# Design review: a minibinder for the toxin component of a putative toxin-antitoxin system

The surface that the binder covers on this putative toxin is a stretch of strands bearing aromatic and aliphatic side chains, together with neighbouring loops and part of a helix. The binder is a helical protein of 74 residues. All complexes described here are computer models, and all outcomes are predictions drawn from them, not measurements.

Target sequence: MIELNTEKTRKKIRTIIAHYERMTGSRDPIRIAKFAGIGVVICQLGELSGFYKLIKRKKWIFINEDLMDSDMFRVVVAHELGHAFLHRTKECAFIKNHTLLLNSWVEREANMFAAELLIPDCNQYQVVYPKELLDIKNKF

Starting binder sequence: SMSFEEKKRKEKELKKELDAVLERMENGDQSTEALAELFGAGVRVLQEDKKIMDPEDYEERKRKIHEKMDRVLA

Computed backbone of the complex, before any changes:
């Protein structure tokens, strides 16, 4: 069942997040990436928010520099970090239009990771989060 | 909004940037800065190509660019 597979993925995500929060003292996706040996590159990507790529056995996250001063920066980093932990496969849509709007199961799982990492379980989210992430978080 | 001719000029400039970083990487530059330039120019070239090319021509161009990028990242 689709709902059963979603719960399995959510439990895996929570286990990963708990591990890195314990090891780093933080839920900040940049600090987790640094601890996990994941490279973070900020550069001009035009219309693309970011992407994940495995290059010579090293995991890399590329983030559009246009996001640096927006609430979306942490969201996109967390989304790509989800790919780094959950989708080690060679290509995660190197060219895609909107990170949060893709319907593939791979993109949905990355959004689940970002939602679980960034959005508190309680009613304390004073930071603006995309509706797509809030809907995912509240559903679980 | 940009005219078709302005889009073509932008694409040509980005293609020069992409070709320049591809050459540097073929000559041994493996720095994080080169990676940033490679993917930055590569992504933007493909975005501009998509605006000005027929879908079949775009897919062929995309495949060729990915091949060049994969070669320097091997």
């Amino acid at each position: 069942m689709i709902e059963l597979n979603t719960e399995k993925t959510r439990k895996k995500i929570r286990t990963i997040i708990a591990h890195y929060e314990r090891m780093t003292g933080s839920r900040d996706p940049i600090r987790i990436a640094k601890f996990a040996g994941i490279g973070v590159v900020i550069c001009q990507l035009g219309e693309l928010s970011g992407f994940y790529k495995l290059i010579k056995r090293k995991k890399w996250i590329f983030i559009n520099e246009d996001l640096m001063d927006s609430d979306m920066f942490r969201v996109v980093v967390a989304h790509e970090l989800g790919h780094a932990f959950l989708h080690r496969t060679k290509e995660c849509a190197f060219i895609k239009n909107h990170t949060l709007l893709l319907n593939s199961w791979v993109e949905r799982e990355a959004n689940m990771f970002a939602a679980e990492l960034l959005i508190p379980d309680c009613n304390q989210y004073q930071v603006v989060y995309p509706k797509e992430l809030l809907d995912i978080k509240n559903k679980f | 909004s940009m005219s078709f001719e302005e889009k073509k000029r932008k694409e040509k400039e980005l293609k020069k940037e992409l070709d320049a970083v591809l050459e540097r990487m073929e000559n041994g530059d493996q720095s994080t800065e080169a990676l940033a330039e490679l993917f930055g120019a590569g992504v933007r070239v493909l975005q501009e190509d998509k605006k000005i090319m027929d879908p079949e021509d775009y897919e062929e161009r995309k495949r060729k660019i990915h091949e060049k990028m994969d070669r320097v990242l091997a």

Each step makes one change to the baseline, the best binder so far, and a change is carried forward only if it scores above that baseline.

Step 1. The change p.Ala74Gln lengthens the binder's last residue, which only grazes target Lys56. The variant scores level with the baseline and is set aside. Gln74 hydrogen-bonds to Lys56 through its own backbone, so the longer side chain probably adds little.

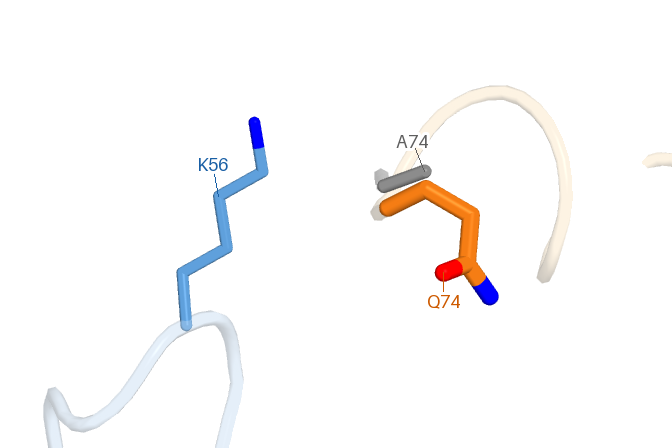
Binder change p.Ala74Gln beside target Lys56, with the old side chain in gray, the new one in orange and the target in blue. The close-ups each come from a single predicted structure, whose polar contacts are dashed; a bond that most other predictions lack is treated as absent in the text.

Step 2. In the binder's second helix, p.Lys51Pro replaces a lysine that forms a salt bridge with target Glu47. This design scores far below the baseline. It has no reliable modelled placement on the target. Proline removes the positive charge and tends to disrupt helices, and either effect could be responsible.

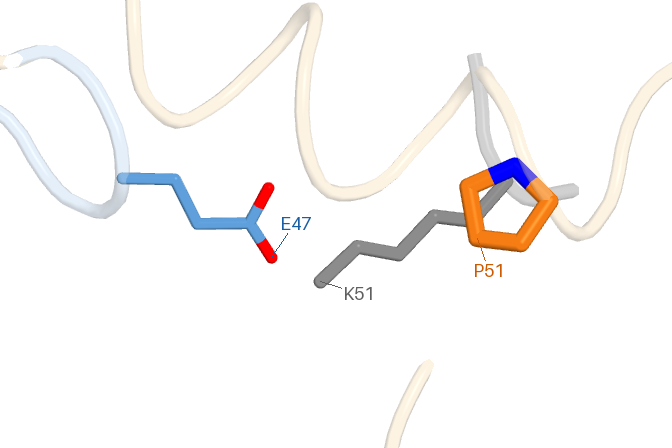
Binder change p.Lys51Pro with target Glu47.

Step 3. With p.Leu35Ala, a second-helix leucine resting against target Trp60 is trimmed to a methyl side chain. The result scores far below the baseline. No dependable binding arrangement emerges, which suggests that the tryptophan needs more hydrophobic cover than alanine can supply.

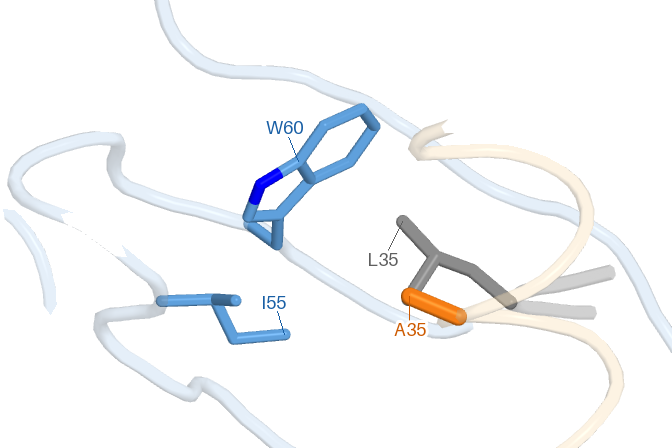
Binder change p.Leu35Ala, superimposed on the baseline's pose, with target Ile55 and Trp60.

Step 4. The change p.Gly40Ser adds a small side chain where the second helix lightly brushes target Cys43, Gln44 and Leu45. It scores above the baseline and is carried forward. Ser40 sits against Cys43 and hydrogen-bonds to the backbone of Gln44. It likely fills a small gap while giving an exposed backbone group a polar partner.

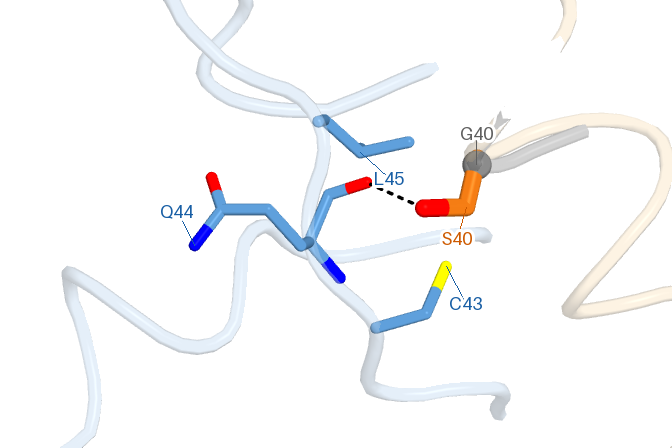
Binder change p.Gly40Ser with target Cys43, Gln44 and Leu45.

Step 5. In the third helix, p.His66Leu replaces a histidine lying against target Phe94 and Ile95. The variant scores above the baseline, so the new baseline carries both Ser40 and Leu66. Leucine touches the same target residues, and the gain plausibly comes from matching their nonpolar side chains better than a polar imidazole ring does.

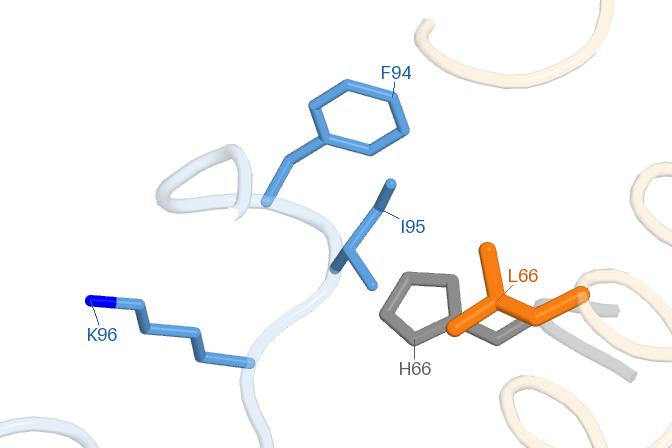
Binder change p.His66Leu with target Phe94, Ile95 and Lys96.

Step 6. The change p.Leu35Phe puts an aromatic ring in place of the leucine that meets target Trp60. This version scores below the baseline, and Leu35 stays. Phe35 reaches target Ile55 as well as Trp60, so broader contact is not enough. Taken with the alanine result, this suggests that the site suits leucine's particular size and shape.

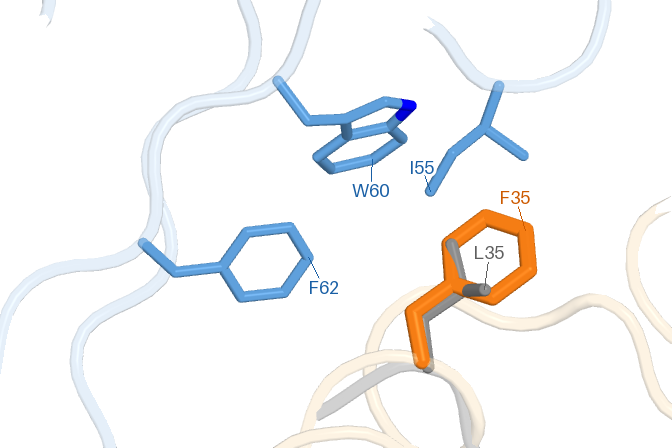
Binder change p.Leu35Phe with target Ile55, Trp60 and Phe62.

Step 7. The terminal change p.Ala74Gln returns on the current baseline, where the backbone of Ala74 already hydrogen-bonds to target Lys56. The two designs score about the same, and alanine remains. Gln74 makes the same bond, which presumably depends little on the side chain.

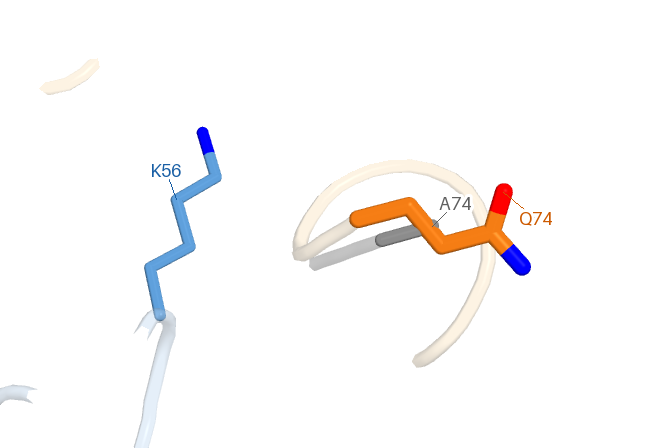
Binder change p.Ala74Gln with target Lys56.

Step 8. In the second helix, p.Val45Gly removes a side chain that has no consistent contact with the target. The variant scores on a par with the baseline and is not kept. Gly45 also stays clear of the target, while binder Leu66 loses its contact with target Ile95. Neither that contact nor the valine appears essential.

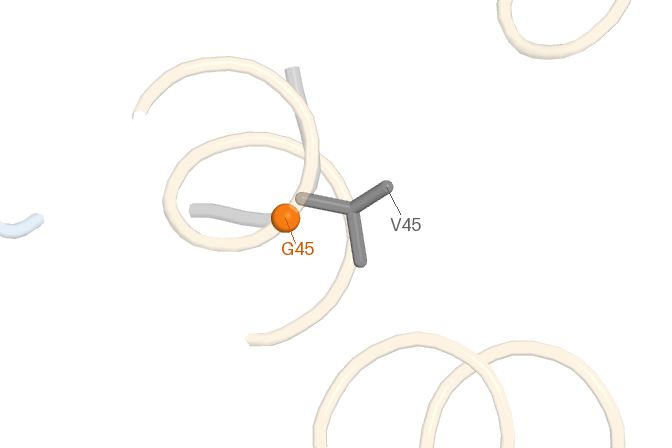
Binder change p.Val45Gly, with no target residue near enough to be drawn.

Step 9. The change p.Gln30Glu gives a negative charge to a binder loop residue that hydrogen-bonds to target Lys56. It scores about even with the baseline, which keeps Gln30. Although glutamate could in principle pair with lysine, Glu30 makes no lasting target contact. The original bond therefore seems to contribute little.

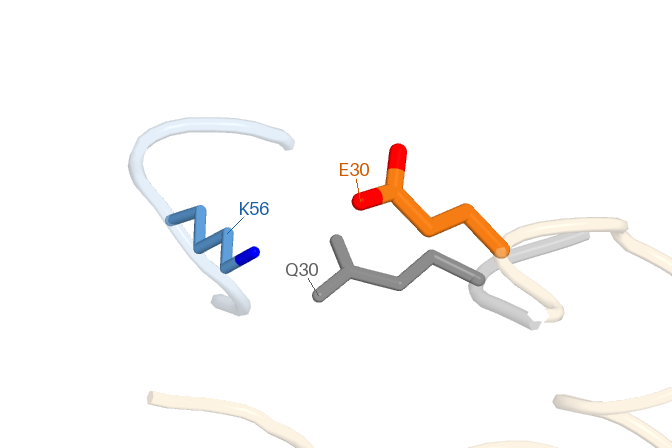
Binder change p.Gln30Glu with target Lys56.

Step 10. With p.Ser40His, a ring replaces the serine that touches target Cys43 and bonds to the Gln44 backbone. The design scores far below the baseline. Its position on the target is uncertain, probably because histidine is too large for the space that glycine and serine fit into.

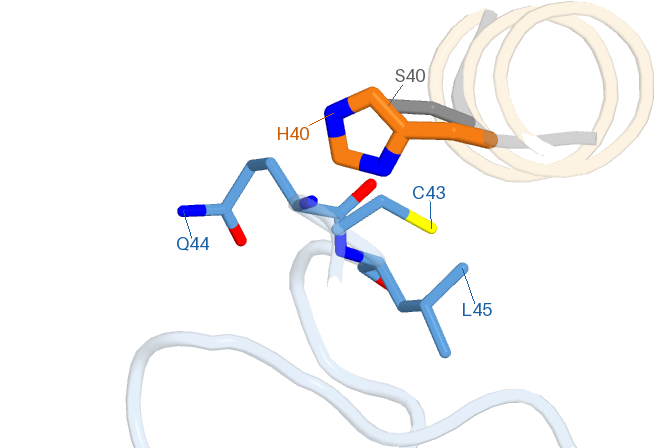
Binder change p.Ser40His, superimposed on the baseline's pose, with target Cys43, Gln44 and Leu45.

Step 11. Early in the second helix, p.Thr32Trp enlarges a residue that leans on target Trp60. The variant scores below the baseline. Trp32 still meets Trp60 and gains no other partner. The contacts do not explain the drop, though the bulky indole may be awkward to accommodate.

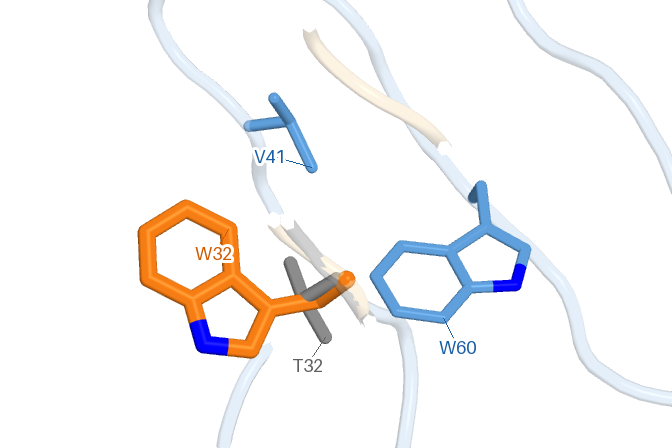
Binder change p.Thr32Trp with target Val41 and Trp60.

Step 12. At the end of the third helix, p.Leu73Asp puts an acidic residue in place of a leucine that contacts target Ile55. This scores below the baseline. Asp73 hydrogen-bonds to the backbone of target Lys56 but no longer rests on Ile55, and the polar bond apparently fails to repay the lost hydrophobic contact.

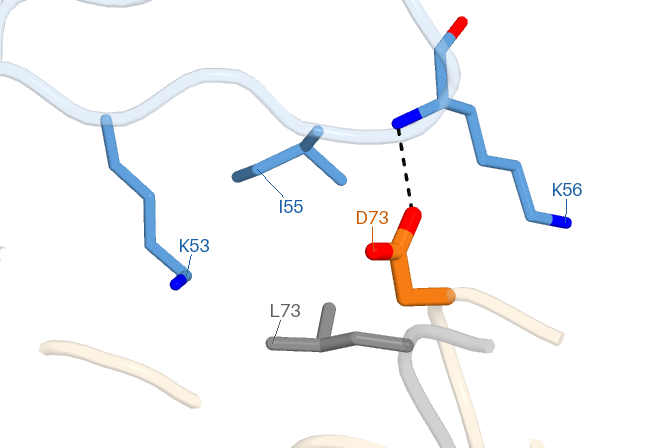
Binder change p.Leu73Asp with target Lys53, Ile55 and Lys56.

Step 13. The change p.Phe39Tyr adds a hydroxyl to the second-helix ring nestled among target Phe51, Lys53, Ile55, Phe62 and Phe94. It scores level with the baseline, and Phe39 is retained. Tyr39 keeps the same neighbours, suggesting that the ring does the work and the hydroxyl is simply tolerated.

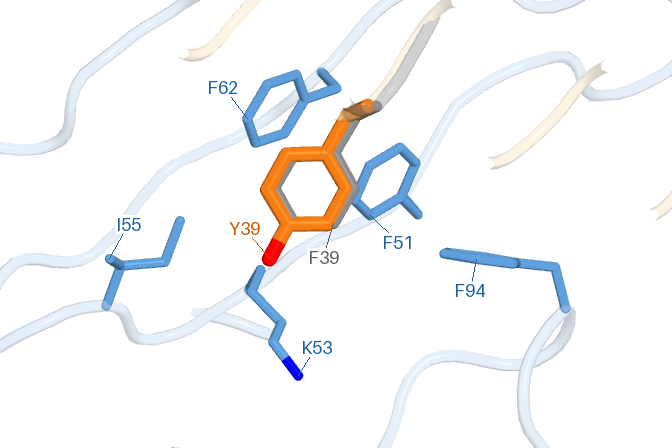
Binder change p.Phe39Tyr with target Phe51, Lys53, Ile55, Phe62 and Phe94.

Step 14. With p.Ser40Trp, an indole takes the place of the serine hydroxyl beside target Cys43 and the Gln44 backbone. The result scores far below the baseline. As with histidine, no trustworthy bound arrangement is predicted, strengthening the inference that only a small residue fits here.

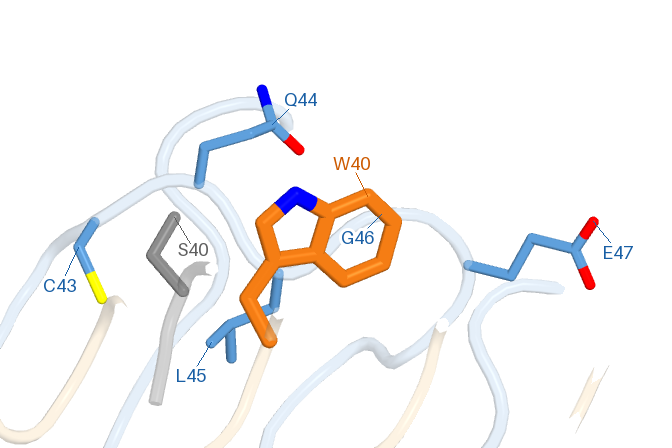
Binder change p.Ser40Trp with target Cys43, Gln44, Leu45, Gly46 and Glu47.

Step 15. In the second helix, p.Ala36Leu extends an alanine that just skims target Val41 and Cys43. The variant scores far below the baseline. The modelling settles on no convincing complex. Binder position 36 lies one turn from Ser40 on the same helical face, so its light contact may reflect a close approach with no room for leucine.

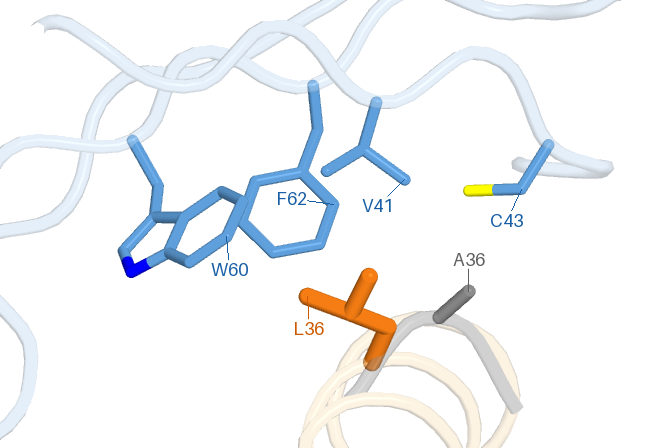
Binder change p.Ala36Leu with target Val41, Cys43, Trp60 and Phe62.

Step 16. The change p.Lys62Phe replaces a third-helix lysine that lies along target Ile95. This design scores far below the baseline. Phe62 keeps the Ile95 contact and reaches target His98, which binder Tyr58 now touches too. These added contacts leave the loss unexplained, although a rigid ring might disturb how the helix sits.

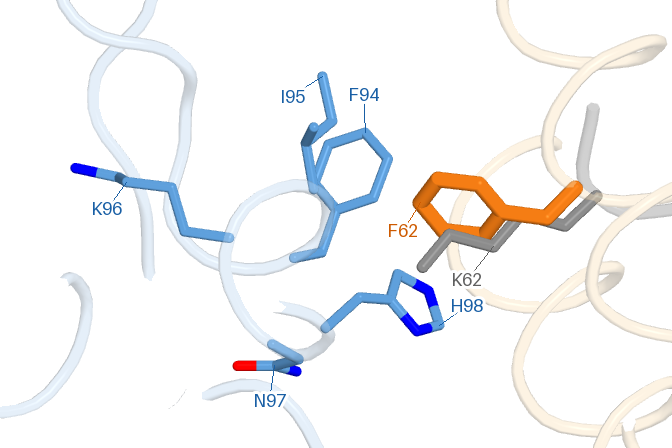
Binder change p.Lys62Phe with target Phe94, Ile95, Lys96, Asn97 and His98.

Step 17. In the second helix, p.Arg44Tyr replaces an arginine lying across target Gln44 and Gly46. It scores far below the baseline. Tyr44 keeps those neighbours and hydrogen-bonds to Gln44, and binder Ala36 now presses on target Cys43. However, binder Thr32 parts from target Trp60, binder Ser40 no longer rests on Cys43, and the salt bridge from binder Lys51 to target Glu47 disappears. The tyrosine probably shifts the whole helix, trading a local bond for losses along its length.

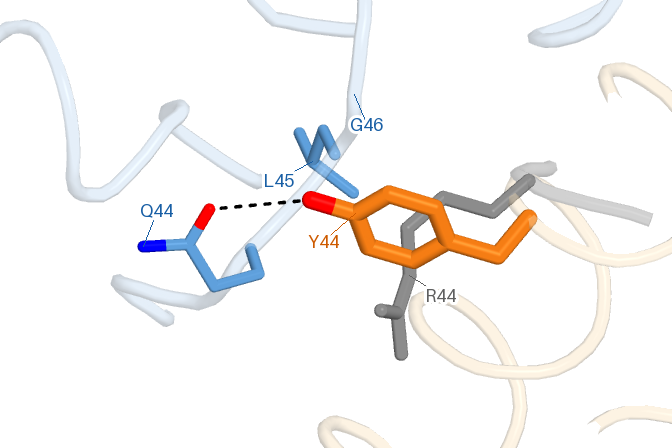
Binder change p.Arg44Tyr with target Gln44, Leu45 and Gly46.

The best design overall is the baseline established in step 5, carrying p.Gly40Ser and p.His66Leu. It scores far above the starting binder, and its interface is predicted with confidence.

Final binder sequence: SMSFEEKKRKEKELKKELDAVLERMENGDQSTEALAELFSAGVRVLQEDKKIMDPEDYEERKRKILEKMDRVLA

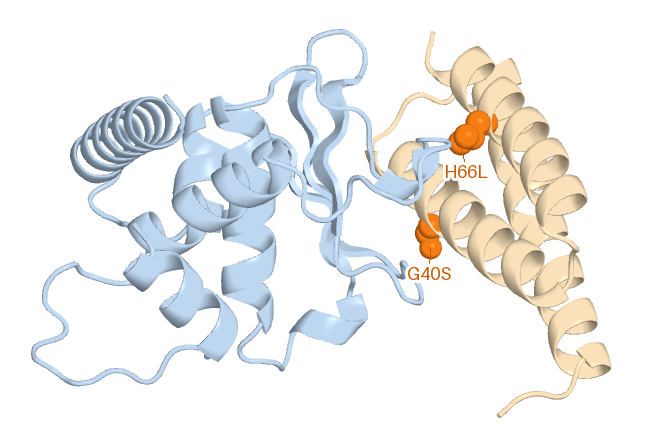
The whole final complex, with the target in pale blue, the binder in pale orange and the changed side chains, Ser40 and Leu66, as orange spheres.

The predictions favor a binder whose second and third helices present a closely fitted hydrophobic face. An aromatic ring at binder position 39, either phenylalanine or tyrosine, sits between the target's strands and its Phe94. Leucine is the preferred residue among those tried at binder position 35 against target Trp60, at 66 against target Phe94 and Ile95, and at 73 against target Ile55. Binder Val43 and Leu46 extend this face, though neither is varied.

Where the second helix passes target Cys43, the predictions favor small residues: alanine at 36 and serine at 40, the latter bonding to the target backbone. Along the adjoining target loop, they support keeping binder Arg44 and Lys51, while the untested binder Gln47 supplies further hydrogen bonding to the loop's backbone. Binder positions 30, 45 and 74 appear indifferent to the changes tried.

The models argue against bulky side chains at binder positions 36 and 40, the aromatic replacements tried at 32, 35, 44 and 62, alanine at 35, proline at 51 and aspartate at 73. On this surface, predicted binding benefits more from side chains that match the available space and polarity than from larger ones that reach extra neighbours.